# A nanobody against the sulfurtransferase subunit TusB

A lone aspartate stands out in a binding site rich in alanine and proline. The site belongs to our target, the sulfurtransferase complex subunit TusB from Halieaceae, and the binder is a nanobody of 112 residues.

Target sequence: MILHMLSASPRNAAFADCLRVAGDDDVLVLLGDAVYAAVPGSEGAQAIAARPLQVYVLASDAAAAGINDRLPPDCLLDMDGLVTLSETCPRQMAWY

Starting nanobody: EVQLVESGGGLVQAGGSLRLSCVASGITLSKFRTAWYRQPPGNERDWVATILADTTYYADSVKGRFTVSRDNAKNTLYLQMNSLEPEDTATYYCWDSLNQIWGQGTLVTVSS

Co-folded model of the target and the binder:
Amino acid sequence: MILHMLSASPRNAAFADCLRVAGDDDVLVLLGDAVYAAVPGSEGAQAIAARPLQVYVLASDAAAAGINDRLPPDCLLDMDGLVTLSETCPRQMAWY
Amino acid sequence: EVQLVESGGGLVQAGGSLRLSCVASGITLSKFRTAWYRQPPGNERDWVATILADTTYYADSVKGRFTVSRDNAKNTLYLQMNSLEPEDTATYYCWDSLNQIWGQGTLVTVSS
Repeated sequence: MILHMLSASPRNAAFADCLRVAGDDDVLVLLGDAVYAAVPGSEGAQAIAARPLQVYVLASDAAAAGINDRLPPDCLLDMDGLVTLSETCPRQMAWY
Repeated sequence: EVQLVESGGGLVQAGGSLRLSCVASGITLSKFRTAWYRQPPGNERDWVATILADTTYYADSVKGRFTVSRDNAKNTLYLQMNSLEPEDTATYYCWDSLNQIWGQGTLVTVSS
């Protein structure tokens, strides 16, 4: 189980690379510019839709991007939650 | 205690329709992502359809024939399958992103 911290926008090669590398049991956290991929109907959301990946969005980054109201609350993760998640995953990767 | 239970599978003739149900217990179905997958006999699991919030996505092979929907009051995910073909024969599984759990599956057999 790998925790993937993805901050690259959906148009960045790193976004596609992350999805290609991620296994089905891995966890994906969207940060920074990647938070837009959680918006329903977006091209980033379409790329994720076929994958049985657990996907979270860092709530502070979603708020900074002004998209909190467009996201379901069960995908939102605060910083304490991210720290807890990082402590339970044996490996982590960052994508930017 | 957390589980997803699929039902509604069975034997149907080509051209027929089935409606699958997936009832969640011990959790509320994710408002973010829930999905249907299928595993044809002797093959790997294939993606079928996903609900992301209120937006639906479909694999090309089922687009226009299958409809995924959710009833939040019943904590249930549905898959309406129309114009069934023998190639749709598979065990159908639901999946919930919040807990990364799979149901036990319901078998759909489409006869020619």

Every structure and change in binding described here comes from computation, not measurement. Residues are numbered sequentially along each chain, not by an antibody scheme. Each variant makes one replacement in the parent, the best design so far, and is compared with it.

## CDR2 and the helix around target Ala49

Consider binder Tyr57 to Arg. Does it raise, lower, or preserve predicted binding?

Result: It lowers it sharply. In the parent, Tyr57 lies against target Ala45, Gln46 and Ala49 and hydrogen-bonds to the backbone of target Gly41. With arginine, the complex cannot be modelled reliably. A flexible, charged chain is probably a poor substitute for a flat ring on this alanine-rich surface.

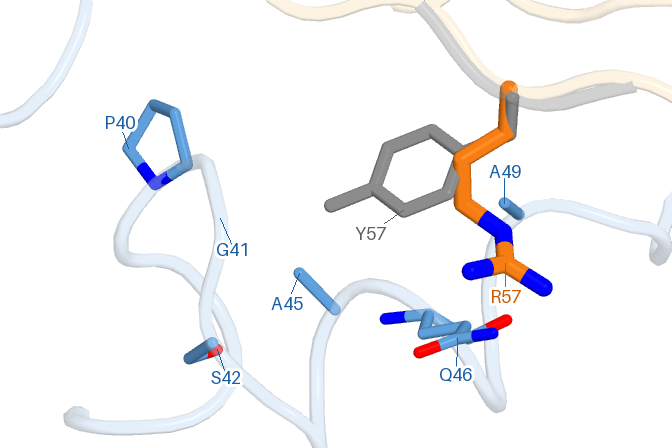
Tyr57 to Arg, laid onto the parent's pose, with the old side chain in gray, the new one in orange, and target residues including Gly41, Ala45, Gln46 and Ala49 in blue. Only one of the repeated predictions is pictured each time, with dashes for its possible hydrogen bonds; only those that persist from model to model count as bonds in the text.

Would you keep the binder's Tyr57 to Phe variant or drop it?

Result: Drop it; predicted binding suffers badly. Phenylalanine retains the ring but lacks the hydroxyl that reaches target Gly41. This suggests that the hydrogen bond matters, although the variant's placement is too uncertain to reveal its contacts.

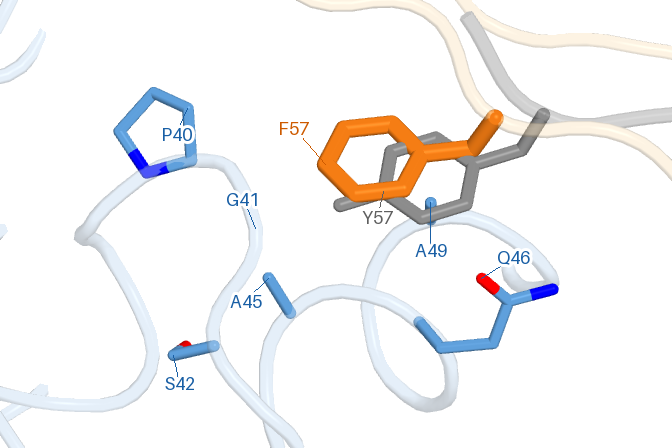
Tyr57 to Phe, near target Gly41, Ala45, Gln46 and Ala49.

Does binder Thr50 to Ile reduce how well the nanobody holds onto the target?

Result: Yes, the predicted hold is greatly reduced. Thr50 touches target Ala49 and hydrogen-bonds to its backbone, whereas the variant yields no dependable arrangement. Isoleucine has no hydroxyl and is bulkier, so it may both forfeit the bond and crowd the helix.

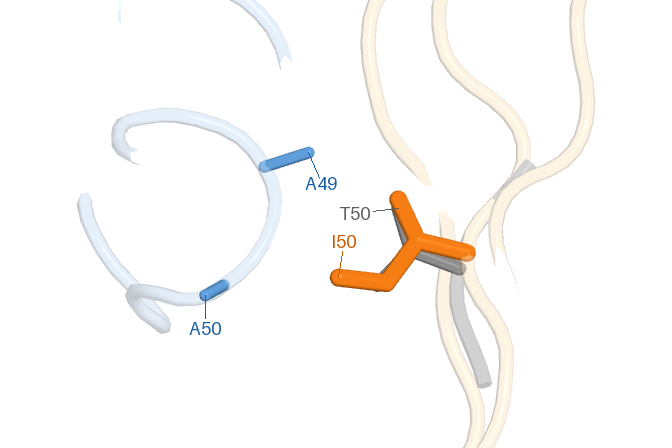
Thr50 to Ile, beside target Ala49 and Ala50.

## CDR1 and CDR2 around target Pro40 and Pro72

Assume Lys31 to Glu is introduced in the binder's CDR1. Is binding predicted to drop?

Result: No, it is predicted to rise, and this variant becomes the parent. Position 31 keeps its backbone hydrogen bond to target Asp74 but stops resting on Pro72. Elsewhere, binder Leu52 meets target Pro40 and binder Gln100 gains a hydrogen bond to target Gln54, while binder Arg33 loses its bond to target Ile48 and binder Trp95 leaves target Leu53. These mixed changes do not clearly explain the gain.

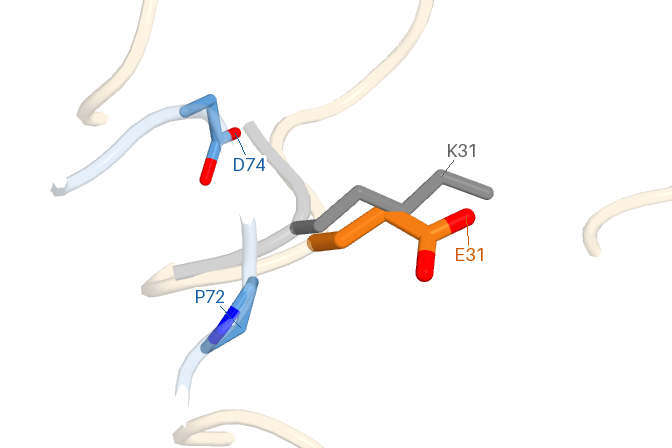
Lys31 to Glu, with target Pro72 and Asp74.

Indicate whether binder Tyr57 to Phe, now alongside Glu31, raises, lowers, or preserves binding.

Result: It lowers predicted binding. The ring still covers target Ala45, Gln46 and Ala49, and also reaches Pro40, but the hydrogen bond to Gly41 is gone. Binder Ser30 and Glu31 lose their bonds to target Asp74 as well. New contacts from neighbouring binder residues to target Pro40 and Gln46 apparently cannot compensate.

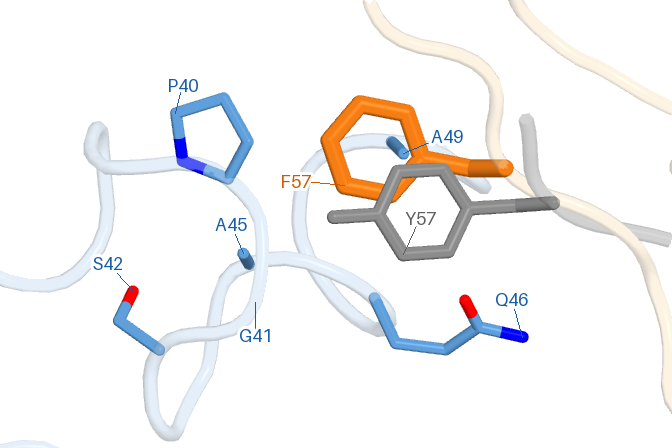
Tyr57 to Phe, with target Pro40, Gly41, Ala45, Gln46 and Ala49.

Consider Ala53 to Ile in the binder's CDR2. Does it raise, lower, or preserve binding?

Result: It raises predicted binding greatly, so the parent now carries Glu31 and Ile53. Where alanine touches only target Pro40, isoleucine spans Pro40 and Pro72. Proline rings offer nonpolar surface, and the larger hydrophobic side chain plausibly fills the space between them.

Nearby contacts shift too. Among them, binder Thr55 meets target Pro40 and binder Arg33 recovers its bond to target Ile48, while the backbone of binder Phe32 loses its bond to target Asp74.

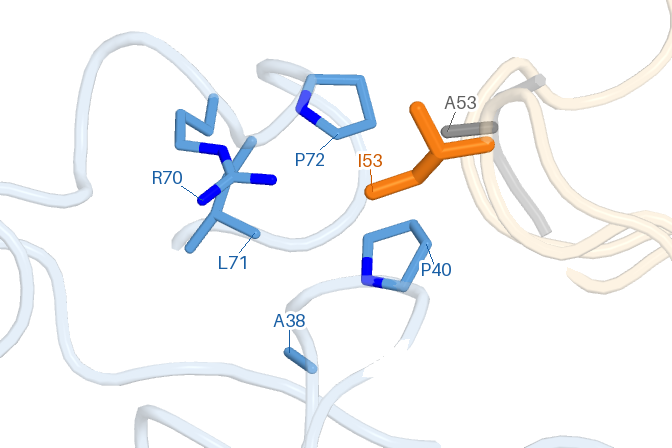
Ala53 to Ile, among target Ala38, Pro40, Arg70, Leu71 and Pro72.

## CDR3 and CDR1 beside target Gln54 and Asp74

Would you keep or drop Ser97 to Gly in the binder's CDR3?

Result: Either way; predicted binding hardly shifts, and the parent keeps serine. Both residues merely graze target Gln54, so removing the side chain probably costs little.

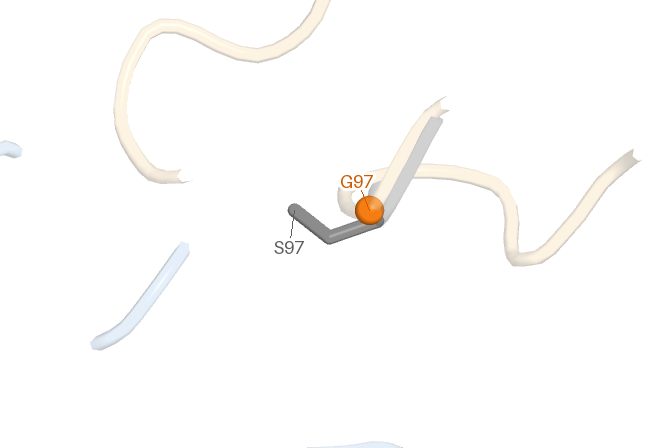
Ser97 to Gly, with no target residue near enough to be drawn.

Does Ser30 to Tyr in CDR1 loosen the binder's hold?

Result: Yes, the modelled hold is much weaker. Serine hydrogen-bonds to target Asp74, while tyrosine finds no lasting partner. Binder Glu31 loses contact with target Pro72, which it touches in the current parent, and binder Phe32 trades target Ala38 and Val55 for Asp74. The bulky ring may therefore disturb how the whole loop sits.

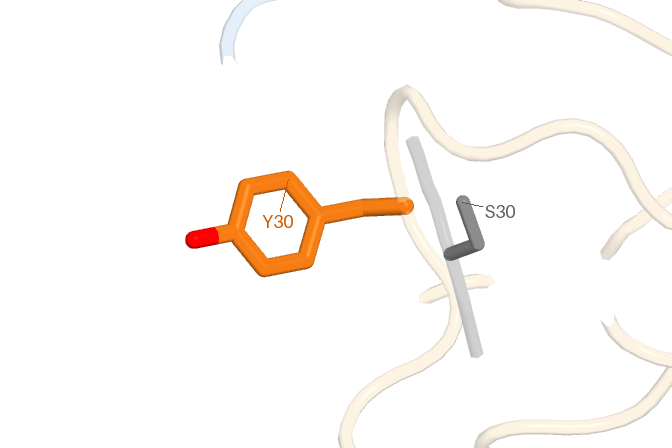
Ser30 to Tyr, with the parent laid onto the variant's pose and no target residue close enough to show.

Assume Gln100 to Asn is introduced in the binder's CDR3. Is binding predicted to drop?

Result: No, it is predicted to stay about level, and Gln100 remains. The shorter amide still touches target Gln54 but no longer hydrogen-bonds to its backbone or side chain, while binder Arg33 gains contact with target Ile48. The lost bonds may be worth little, as is common when water can take their place.

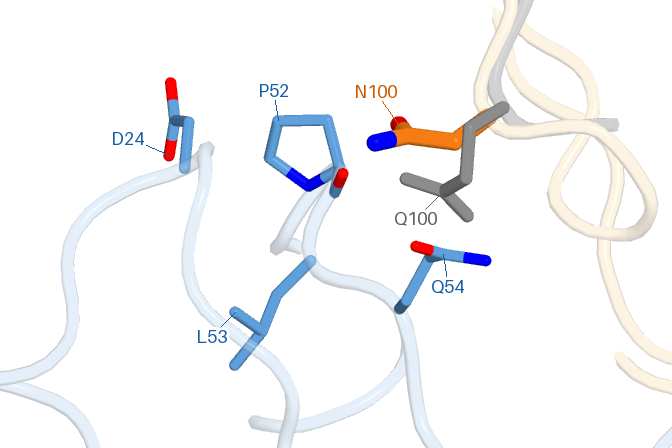
Gln100 to Asn, near target Pro52, Leu53 and Gln54.

## CDR2 along target Pro40, Gly41 and Ala45

Indicate whether binder Tyr57 to Lys raises, lowers, or preserves binding.

Result: It lowers predicted binding steeply. The parent's ring lies along the target helix with its hydroxyl at Gly41, but the lysine variant has no trustworthy placement. As with arginine, a long cationic chain seems unsuited to this largely nonpolar patch.

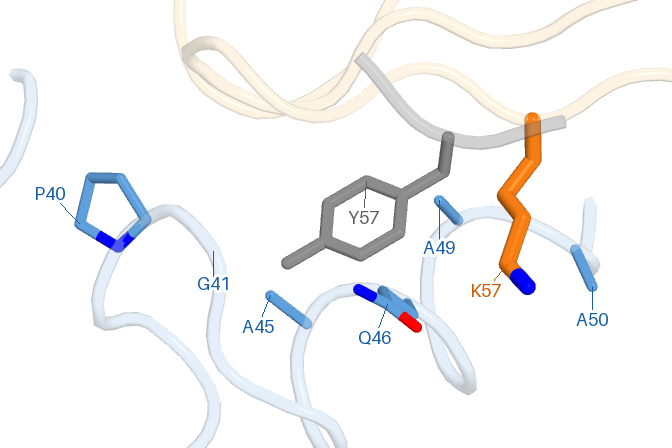
Tyr57 to Lys, beside target Gly41, Ala45, Gln46 and Ala49.

Consider binder Leu52 to Trp. Does it raise, lower, or preserve binding?

Result: It roughly preserves predicted binding, and Leu52 stays. Leucine rests on target Pro40, whereas tryptophan reaches Ile48 and Pro72 and hydrogen-bonds to Asp74. Meanwhile, binder Ser30, Glu31 and Phe32 lose their respective contacts with target Asp74, Pro72 and Ala38. Gains and losses appear to cancel.

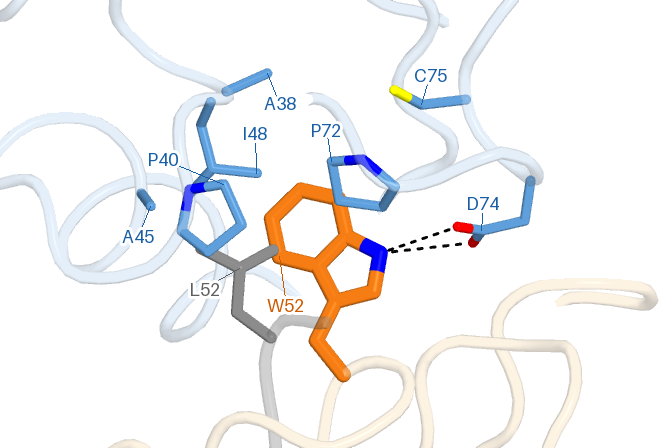
Leu52 to Trp, among target Pro40, Ile48, Pro72 and Asp74.

Would you keep the binder's Leu52 to Gln variant or drop it?

Result: Drop it; computed binding suffers. Glutamine maintains contact with target Pro40 and adds a hydrogen bond to the backbone of Ala38. That bond may not repay the cost of stripping water from an amide in nonpolar surroundings. More distant losses, such as the contact of binder Arg33 with target Val55, could also contribute.

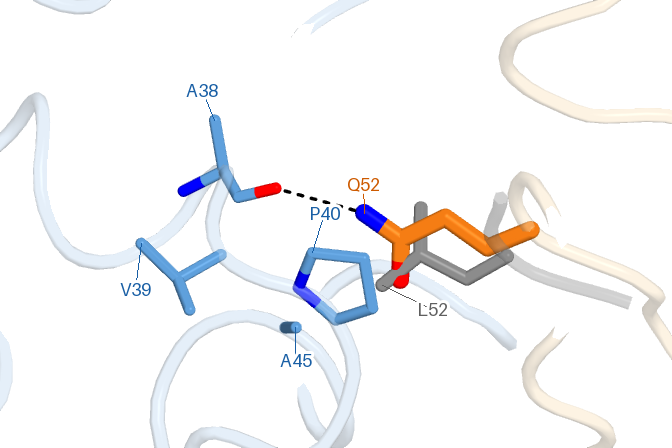
Leu52 to Gln, with target Ala38, Val39, Pro40 and Ala45.

Does binder Leu52 to Thr reduce the hold on the target?

Result: Yes, the predicted hold is reduced. The shorter threonine leaves target Pro40 and makes no consistent contact in its place. The binder's CDR1 loses the same contacts as with tryptophan, but here position 52 offers nothing in return. Together, these variants suggest a need for nonpolar bulk.

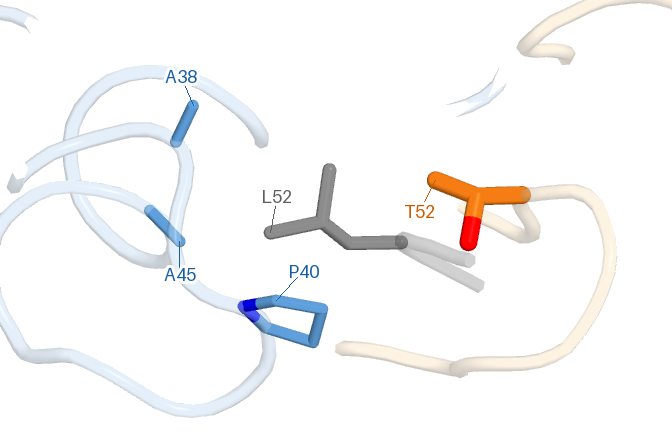
Leu52 to Thr, near target Ala38, Pro40 and Ala45.

Assume Tyr57 to Leu is introduced in the binder. Is binding predicted to drop?

Result: Yes, it is predicted to drop a long way. Leucine only brushes target Ala45 and Ala49, giving up the contact with Gln46 and the bond to Gly41. Binder Arg33 and Trp95 also lose hydrogen bonds to the target backbone. Hydrophobic character seems insufficient without tyrosine's reach and hydroxyl.

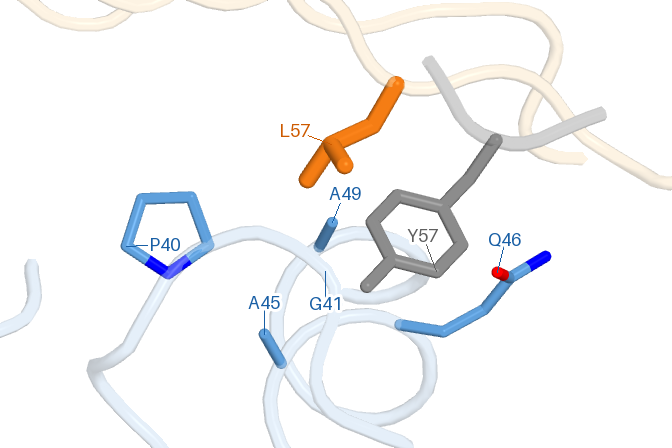
Tyr57 to Leu, facing target Gly41, Ala45, Gln46 and Ala49.

## The target's prolines and exposed backbone

Indicate whether binder Ile53 to Val raises, lowers, or preserves binding.

Result: It lowers predicted binding. Both side chains touch target Pro40 and Pro72, so the contacts alone do not explain the difference. Valine is one carbon smaller and may fill the space less completely, which also fits isoleucine's advantage over alanine.

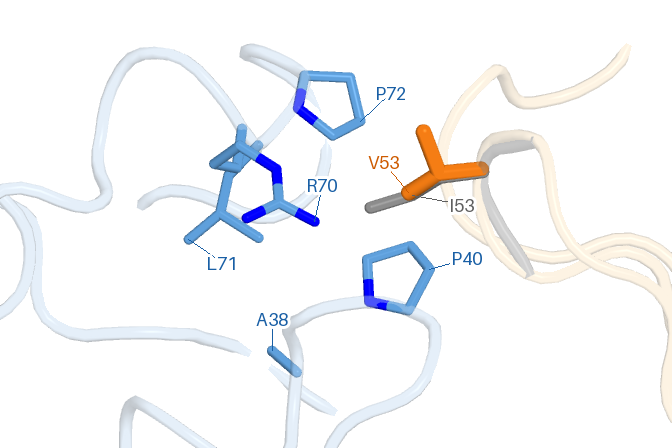
Ile53 to Val, with target Ala38, Pro40 and Pro72.

Consider Arg33 to Lys in the binder's CDR1. Does it raise, lower, or preserve binding?

Result: Predicted binding is about preserved, and the parent retains arginine. Lysine likewise hydrogen-bonds to the backbone of target Ile48, Arg51 and Leu53, though it does not touch Val55. Binder Trp95 and Gln100 lose hydrogen bonds with little apparent cost. Either positively charged donor seems to suit the carbonyls near the end of the target helix.

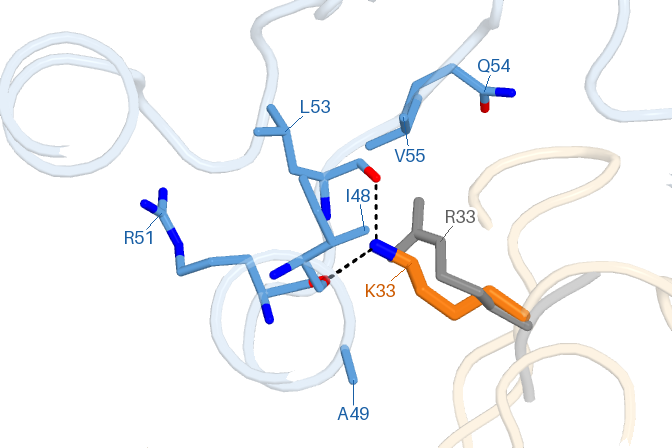
Arg33 to Lys, among target Ile48, Arg51, Leu53 and Val55.

Would you keep or drop the binder's Tyr57 to Gly variant?

Result: Drop it; predicted binding suffers severely. With no side chain, position 57 neither covers the target helix nor reaches Gly41. Binder Arg33, Trp95 and Gln100 lose contacts too, suggesting that tyrosine helps to seat the wider interface.

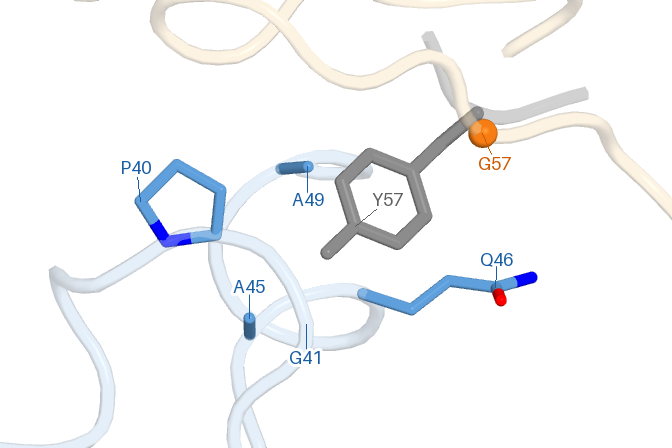
Tyr57 to Gly, beside target Gly41, Ala45, Gln46 and Ala49.

## The whole interface

The best design overall carries Lys31 to Glu and Ala53 to Ile. It is predicted to bind far better than the starting nanobody, and its interface is modelled with confidence.

Final sequence: EVQLVESGGGLVQAGGSLRLSCVASGITLSEFRTAWYRQPPGNERDWVATILIDTTYYADSVKGRFTVSRDNAKNTLYLQMNSLEPEDTATYYCWDSLNQIWGQGTLVTVSS

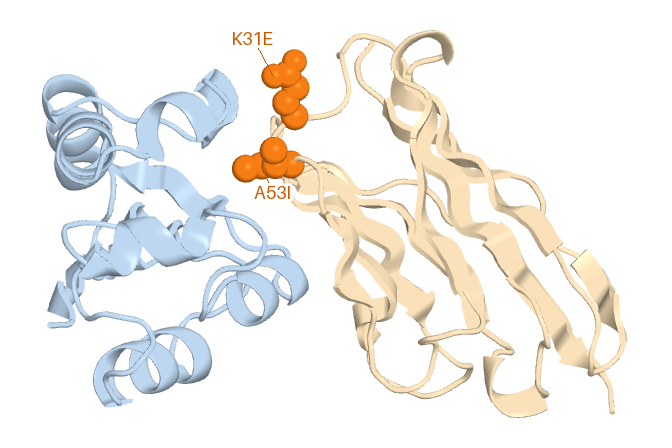
The final complex, with the target in pale blue, the binder in pale orange, and the replaced side chains, Glu31 and Ile53, as orange spheres.

Against this face of TusB, the predictions favor close nonpolar packing combined with hydrogen bonds to the target backbone. In the binder's CDR2, they favor tyrosine at 57, with its ring on the helix and its hydroxyl at target Gly41. They also favor isoleucine at 53, spanning target Pro40 and Pro72, a large hydrophobic residue such as leucine or tryptophan at 52, and threonine over isoleucine at 50.

In CDR1, they favor serine over tyrosine at 30, glutamate over lysine at 31 for unclear reasons, and either arginine or lysine at 33. CDR3 tolerates the modest trimming tried at 97 and 100. Binder Phe32, Tyr37, Trp47, Trp95 and Trp102 add aromatic packing, but no variant tests them.

The replacements to avoid, by these predictions, are those that remove the ring or hydroxyl at binder position 57, shrink 53, put a polar residue at 52, or bring bulk to 30 or 50.